Biochemist: The target is a tetratrico peptide repeat group 5 domain-containing protein from Verrucomicrobiota, possibly just one domain of it.

Target sequence: MTDTSETPAWKEELDIIVGARHGGQIDHVLDLLKKFDERFPKVAEINYQIAWTCDVLGKEAEALPYYEKAVALGLSENELAGALIGLGSTLRSLGHYDRAIKVLRSALAQFPDNREFEVFLAMALHGAGQNTEAMKLLLTTIADTTEDPGLTTYQRAIRFHASKL

Starting minibinder: DDDDDDDDDESESERRERQRLYREYFSAIEDFLEAAANGGDPQDLAELRRLIRELYDSLMRLGKFPKF

Here is the predicted structure of the unmutated complex.
């Protein structure tokens, strides 16, 4: 009902703001996004873009609540996988390893074909001191995804040894 | 005389033009957002949209516009 046959006005405005990140004044873009969020406070995608822009600026602590809000408001599948990577990686960078593991395990269960979740999960596991599980996961991911001729030669051996950790 | 064959060989004239285009680009974006927020005329919004695109394309042609 609220949507017409045309793209909603907030989506076009958001795309213009996001496009300006190419302009190299990322701090200015973040300010524009925050003002835009005030006009449309329940749009998950705006919060996701704020979080991502904070990450680009190296402001992980600031990014975290925006990632959490974006996920809570509900993202499309196209955006959700990226947001969960961002959330998990941000949690790990801030030392919240148990939370990062929980988020990334849930994301991997929801998106089993997105093998990047395995890599970020392994990093969070390592941060938490669960090094055997992290190594097993990475070796399995490498064996499953490699196209390098040398690694392919040892693919079965890598899988075997990973299973024995 | 071409002393700078490296990737940082922007002339003074090119730097001044790039900085001017940046200011116009962000100014046009701010004008668009303000007009959209205040129920601006669709034709004015369309003209601002075109201006924003032209400024973006000009910045991309100069090769100094960061890419993501």
């Amino acid at each position: 009902m609220t949507d017409t046959s045309e793209t909603p006005a907030w989506k076009e405005e958001l795309d213009i703001i996001v496009g300006a990140r190419h302009g190299g004044q990322i701090d200015h873009v973040l300010d524009l996004l925050k003002k835009f969020d005030e006009r449309f406070p329940k749009v998950a995608e705006i919060n996701y873009q704020i979080a991502w822009t904070c990450d680009v600026l190296g402001k992980e602590a600031e990014a975290l609540p925006y990632y959490e809000k974006a996920v809570a408001l509900g993202l499309s599948e196209n955006e959700l996988a990226g947001a969960l990577i961002g959330l998990g990686s941000t949690l790990r960078s801030l030392g919240h390893y148990d939370r990062a593991i929980k988020v990334l395990r849930s994301a991997l269960a929801q998106f089993p074909d997105n093998r990047e979740f395995e890599v970020f999960l392994a990093m969070a596991l390592h941060g938490a001191g669960q090094n055997t599980e992290a190594m097993k996961l990475l070796l399995t991911t490498i064996a499953d995804t490699t196209e390098d001729p040398g690694l392919t030669t040892y693919q079965r051996a890598i899988r075997f040894h990973a299973s024995k950790l | 005389d071409d002393d700078d064959d490296d990737d940082d060989d922007e002339s003074e004239s090119e730097r001044r033009e790039r900085q001017r285009l940046y200011r116009e680009y962000f100014s046009a974006i701010e004008d668009f957002l303000e007009a959209a927020a205040n129920g601006g005329d669709p034709q004015d919004l369309a003209e601002l949209r075109r201006l924003i695109r032209e400024l973006y394309d000009s910045l991309m042609r100069l090769g100094k516009f960061p890419k993501f």

Structural biologist: All the structures here, and every verdict on whether binding rises, falls or holds, come from computation rather than measurement.

Biochemist: What does A36K in the binder's first helix do?

Structural biologist: Predicted affinity increases, making this mutant the incumbent, the design to beat. Lysine keeps alanine's contact with target E13, while binder F32 gains one with target E12 and binder P66 loses one with target G23. A positive charge plausibly suits this acidic patch.

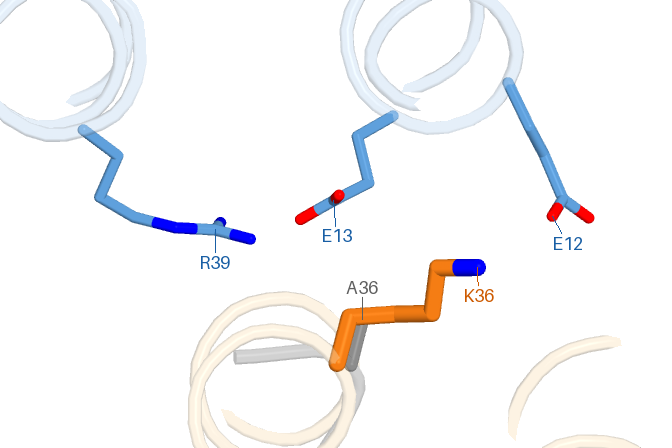
A36K with target E12, E13 and R39, showing the old side chain in gray, the new one in orange and target residues in blue. Throughout, dashed lines are the polar contacts of just the one model drawn; a bond that most other predictions lack is treated as absent in the text.

Biochemist: How about D9N/Y22R?

Structural biologist: Predicted affinity is essentially unchanged, so neither is kept. Binder position 9, in the acidic opening stretch, makes no lasting contact either way. In the first helix, Y22 rests against target G23 and Q25, whereas arginine hydrogen-bonds to the G23 backbone, perhaps an even trade.

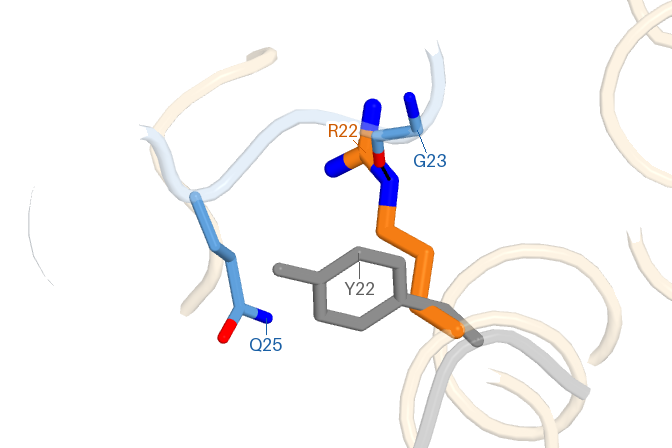
Y22R beside target G23 and Q25.

Biochemist: What happens with F26R/R49S/F65A?

Structural biologist: Predicted affinity decreases sharply, and the mutant cannot be placed reliably on the target. In the incumbent, F26 nestles among target A20, Q25, H28, V29 and L32. From the second helix, R49 forms a salt bridge with target E12, and F65 lies against target H22 and G23. Putting a charge in F26's largely nonpolar pocket looks costly, but the mutations can't be separated.

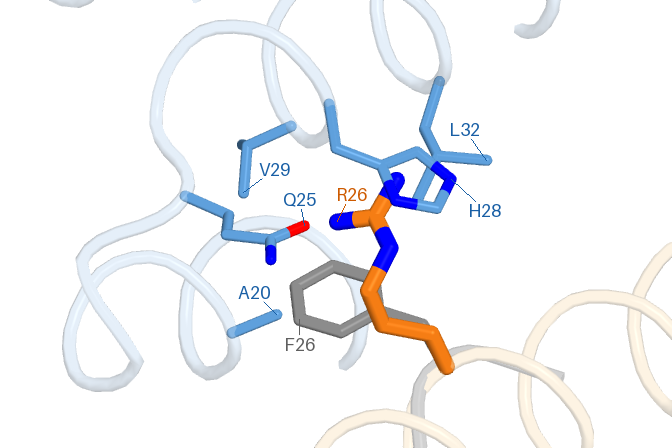
F26R, overlaid on the incumbent's pose, with target A20, Q25, H28, V29 and L32.

Biochemist: And Y25W/E30K/F68L?

Structural biologist: There is a large decrease in predicted affinity, with no trustworthy binding mode. Binder Y25 ordinarily covers target A20, E30 hydrogen-bonds to target H28 and touches L32, and the terminal F68 only grazes target I26. Tryptophan may fit poorly, or lysine may be an unsuitable partner for the histidine.

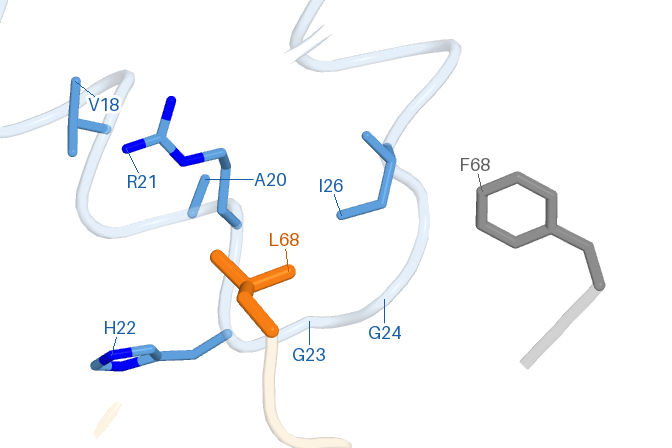
F68L, overlaid on the incumbent's pose, near target R21, H22, G24 and I26.

Biochemist: What about Y25I alone?

Structural biologist: Predicted affinity decreases steeply, and the binder's position becomes uncertain. Here one mutation is responsible. The flat tyrosine ring probably covers the small side chain of target A20 in a way that shorter, branched isoleucine cannot, so being hydrophobic seems insufficient.

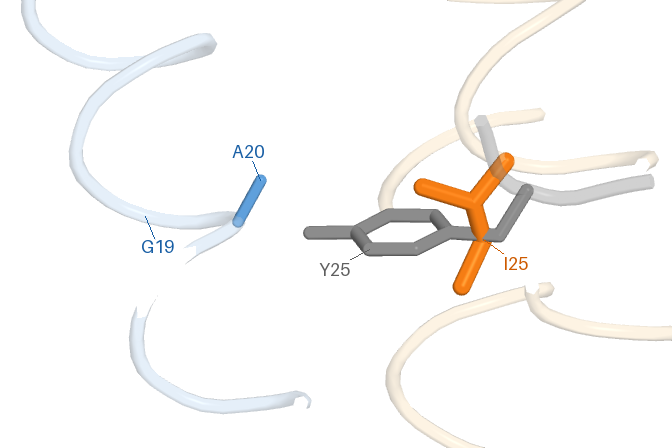
Y25I next to target G19 and A20.

Biochemist: How does F26L/R49K/Y56P fare?

Structural biologist: It decreases predicted affinity. Leucine still reaches target Q25 and H28 but loses A20, V29 and L32. Lysine keeps the salt bridge to target E12 without arginine's packing, and binder F32 loses E12 too. Proline gives up tyrosine's hydrogen bond and packing with target H22, and may distort the second helix. Any of these losses could matter.

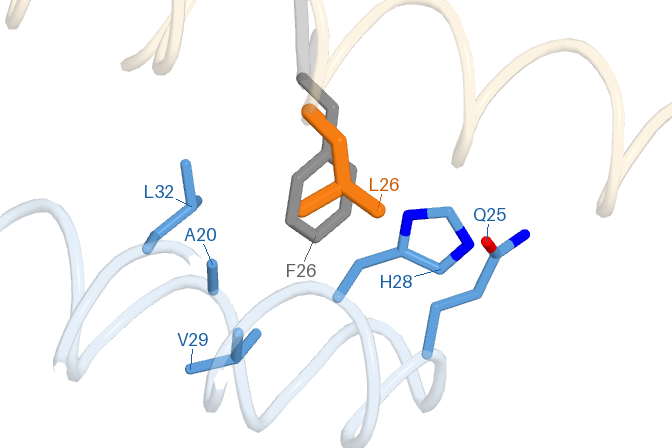
F26L among target A20, Q25, H28, V29 and L32.

Biochemist: What comes of K64G, late in the second helix?

Structural biologist: Predicted affinity decreases. Neither residue has a steady contact with the target, yet binder I52 loses target I16, and binder Y56 loses its hydrogen bond to target H22. Any effect is presumably indirect, perhaps through glycine's flexibility in this particular sequence.

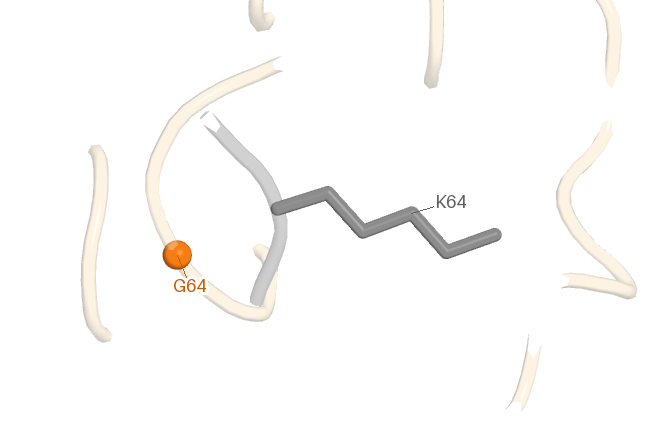
K64G, with no target residue near enough to draw.

Biochemist: And the pair E30A/L33F?

Structural biologist: A large decrease in predicted affinity follows, and no dependable complex emerges. Alanine cannot make E30's hydrogen bond to target H28. Binder L33 fits against target E13 and I17, where a rigid ring might be awkward. Either mutation could be to blame.

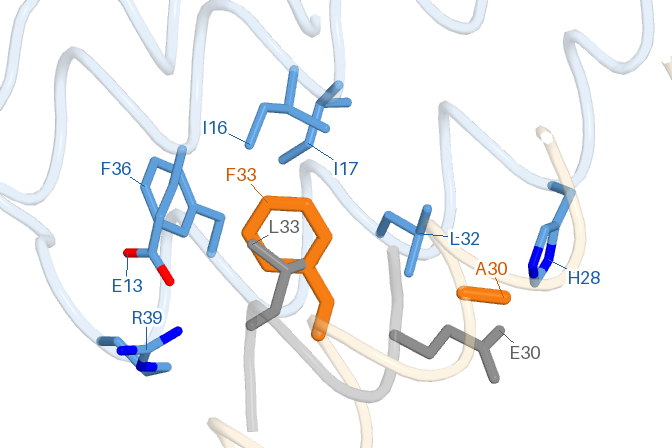
E30A/L33F with target E13, I17, H28 and L32.

Biochemist: What does K36R do?

Structural biologist: Predicted affinity decreases, so lysine stays. Arginine keeps the contact with target E13 and even adds a salt bridge to it. The contacts don't explain the decline, but they show that an extra modelled salt bridge need not mean a better design.

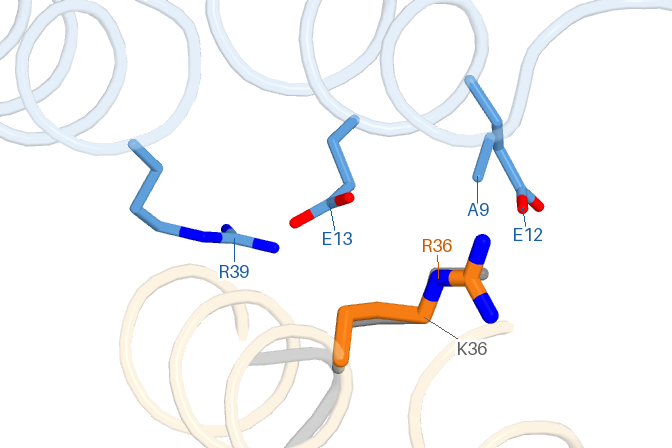
K36R with target A9, E12, E13 and R39.

Biochemist: How about Y22R/P66K/F68V?

Structural biologist: Predicted affinity increases, and all three mutations enter the incumbent. R22 hydrogen-bonds to the backbone of target G23 while retaining tyrosine's contact with Q25. The binder's far end stays peripheral: K66 brushes target H22 where proline brushed G23 and G24, and V68 skims target G24 instead of I26. Y22R was neutral alongside D9N, so the tail mutations may contribute, though none is tested alone.

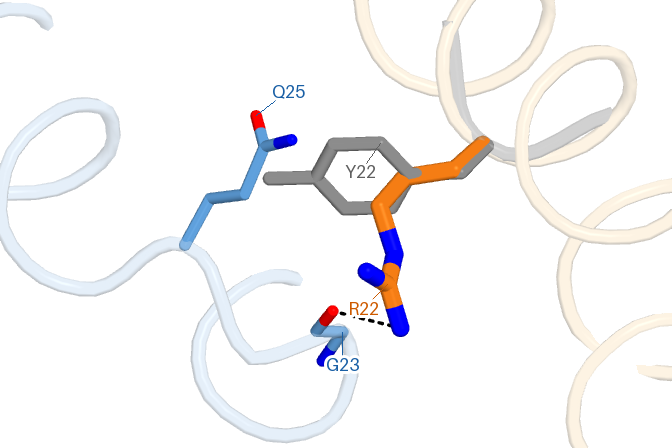
Y22R with target G23 and Q25.

Biochemist: What happens with F32V/Y56F?

Structural biologist: Predicted affinity decreases greatly, leaving no credible docked arrangement. Binder F32 spans target E12 and I16, which valine is probably too short to do. Phenylalanine at 56 keeps the ring but lacks the hydroxyl for hydrogen bonding to target H22. The share of each is unknown.

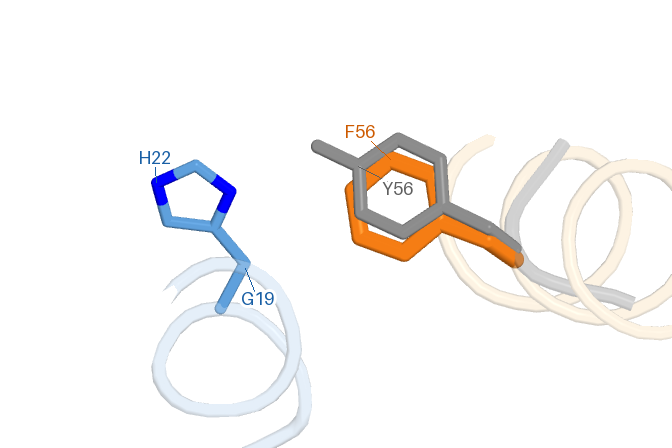
Y56F, overlaid on the incumbent's pose, with target G19 and H22.

Biochemist: And L59H in the second helix?

Structural biologist: That decreases predicted affinity. Leucine has no persistent contact with the target, and histidine only just reaches target G23. Leucine may help hold the binder's helices together, a job less suited to a polar ring, but the contacts leave the cause open.

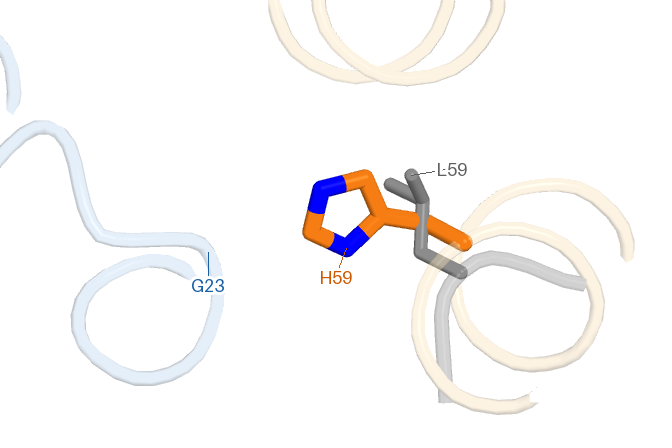
L59H near target G23.

Biochemist: Where does R22K/I29Y/A37E land?

Structural biologist: Predicted affinity decreases by a wide margin, and the docking becomes unreliable. The incumbent's R22 bonds to the backbone of target G23, I29 meets target I16, and A37 sits against target R39. Tyrosine could crowd the snug contact between the isoleucines. Glutamate might seem a natural partner for R39, but any benefit is hidden in this combination.

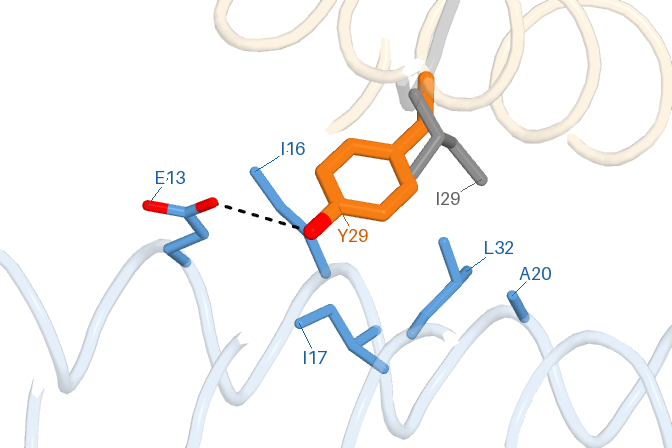
I29Y with target E13, I16, I17, A20 and L32.

Biochemist: What about L33H by itself?

Structural biologist: The decrease in predicted affinity is large, with no well-defined placement on the target. Leucine lies against target I17 and E13, and a polar ring is likely a poor replacement there. Together with the mutant containing L33F, this suggests a preference for an aliphatic side chain.

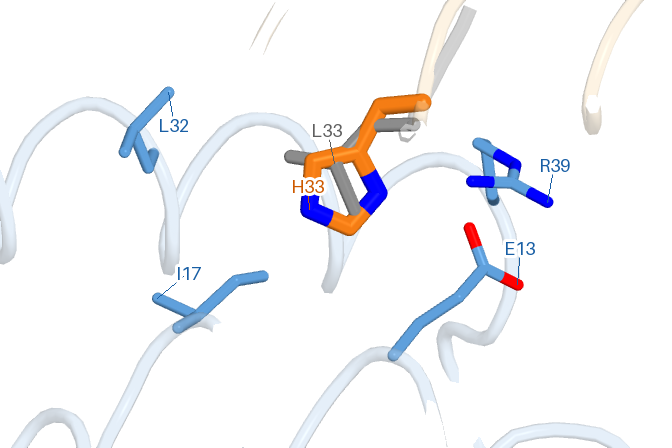
L33H, overlaid on the incumbent's pose, with target E13, I17, L32 and R39.

Biochemist: How does R22Q/F65M do?

Structural biologist: Predicted affinity increases, and both mutations are carried forward. Glutamine preserves the hydrogen bond to the backbone of target G23, so that bond needs no positive charge, though the Q25 contact goes. Methionine drops phenylalanine's contacts with target H22 and G23. Fewer contacts don't account for a gain, and neither mutation can claim it alone.

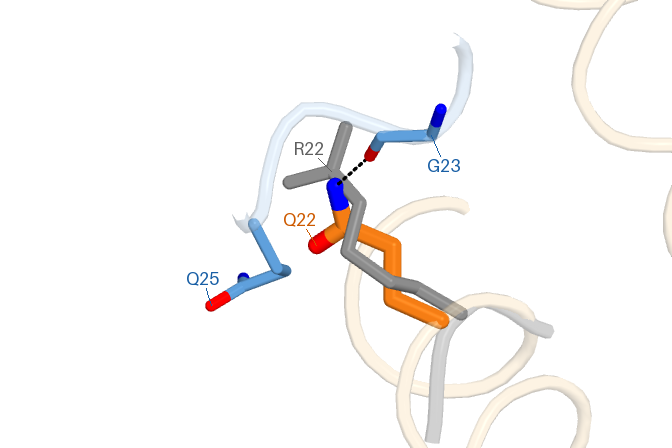
R22Q beside target G23 and Q25.

Biochemist: And F26H/I29V/Y56K?

Structural biologist: Predicted affinity decreases heavily. Histidine keeps target A20 and Q25 and hydrogen-bonds to the backbone of G23 and G24, but abandons H28, V29 and L32. Valine touches target I16 and now A20, while lysine lies against target H22 without tyrosine's hydrogen bond. Binder Q22 and Y25 gain contacts around target G19 and G23, and binder A37 leaves target R39. The new polar contacts apparently cannot replace the lost packing.

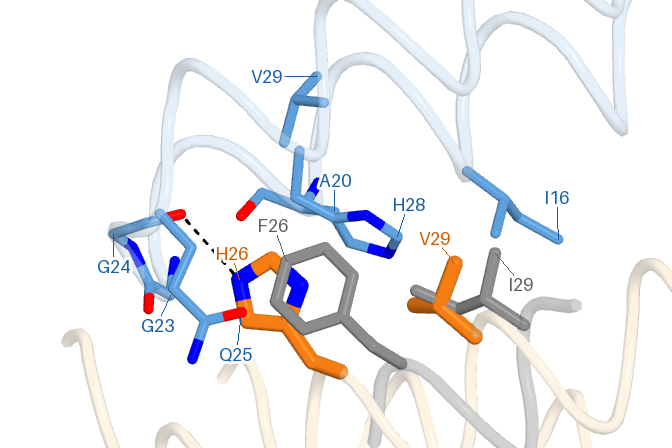
F26H/I29V with target I16, A20, G23, G24, Q25, H28 and V29.

Biochemist: What does L45I do?

Structural biologist: It increases predicted affinity and joins the incumbent. Neither side chain at this second-helix position engages the target consistently, so the contacts offer no explanation. A subtle adjustment within the binder is possible.

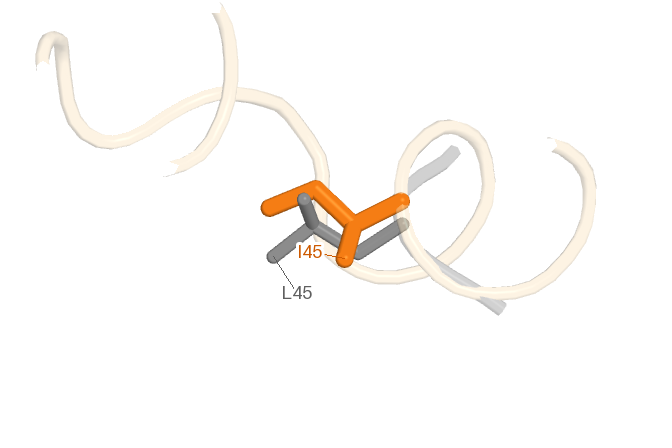
L45I, with no target residue close enough to show.

Biochemist: How about D1V/Y25I/F26N?

Structural biologist: Predicted affinity shows a large decrease. Binder position 1 stays clear of the target, and I25 loses target A20. Asparagine hydrogen-bonds to target Q25 and touches H28 but misses A20, V29 and L32. Binder Y56 shifts its packing from target H22 to G19 and bonds to the A20 backbone, while binder Q22 settles against target G23. Y25I was very damaging alone, so asparagine's share is unclear.

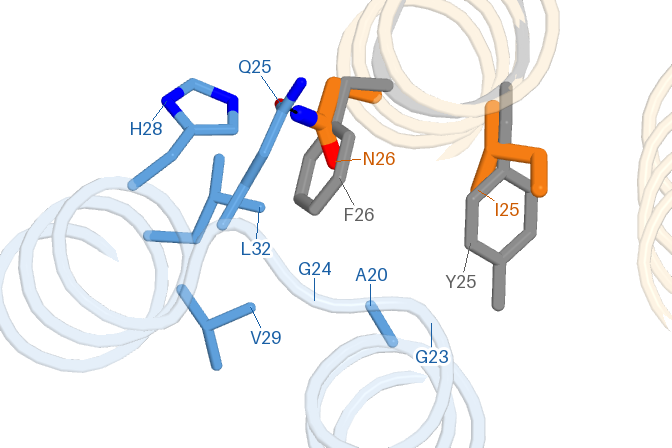
Y25I/F26N with target A20, Q25, H28, V29 and L32.

Biochemist: What does K64G do in the present incumbent?

Structural biologist: Predicted affinity holds about level, so lysine remains. Again neither residue makes a stable contact with the target. The earlier penalty may have depended on nearby binder residues 65, 66 and 68, which have since changed.

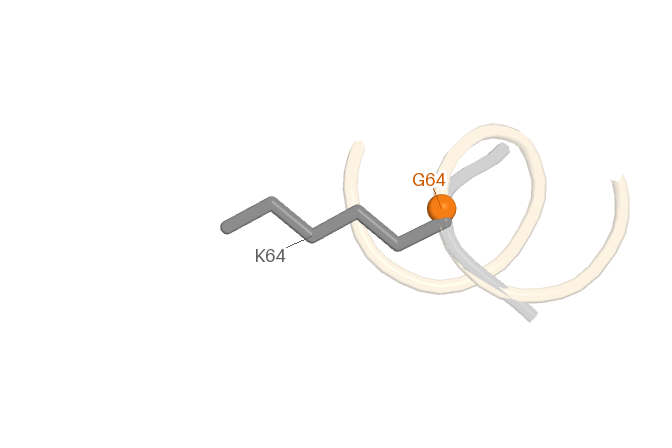
K64G, with no target residue within drawing range.

Biochemist: Which design is best overall?

Structural biologist: The incumbent, carrying Y22Q/A36K/L45I/F65M/P66K/F68V. Its predicted affinity is far higher than the starting design's, and its interface is modelled with confidence.

Final sequence: DDDDDDDDDESESERRERQRLQREYFSAIEDFLEAKANGGDPQDIAELRRLIRELYDSLMRLGKMKKV

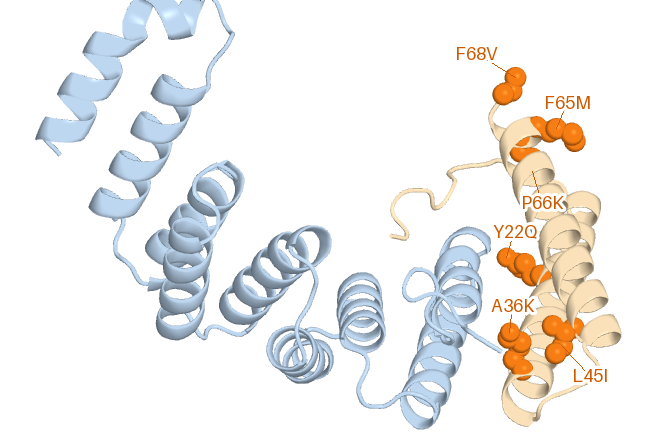
The final complex, with the target pale blue, the binder pale orange and side chains that differ from the start as orange spheres.

Biochemist: So what does this target want from a binder?

Structural biologist: The predictions favor a first helix with a well-fitted hydrophobic face: Y25 over target A20, F26 among target A20, Q25, H28, V29 and L32, I29 and F32 against target I16, and L33 against target I17. The evidence is clearest for tyrosine at 25 and leucine at 33, where single mutations are very costly. The other preferences on that face rest on combined mutations.

Around it, they favor lysine over alanine or arginine at binder position 36, which in the final model joins R49 in forming salt bridges with target E12. Binder Q22 hydrogen-bonds to the backbone of target G23, E30 bonds to target H28, and the small A37 sits by target R39. From the second helix, I52 meets target I16, while Y56 and M60 lie against target H22. Away from the contact surface, isoleucine is preferred at 45 and leucine at 59.

The predictions argue against shrinking the aromatic residues at 25, 26 and 32, putting rings at 29 or 33, and trading nonpolar packing for extra hydrogen bonds. The gains come from the rim and beyond, with the hydrophobic face left intact.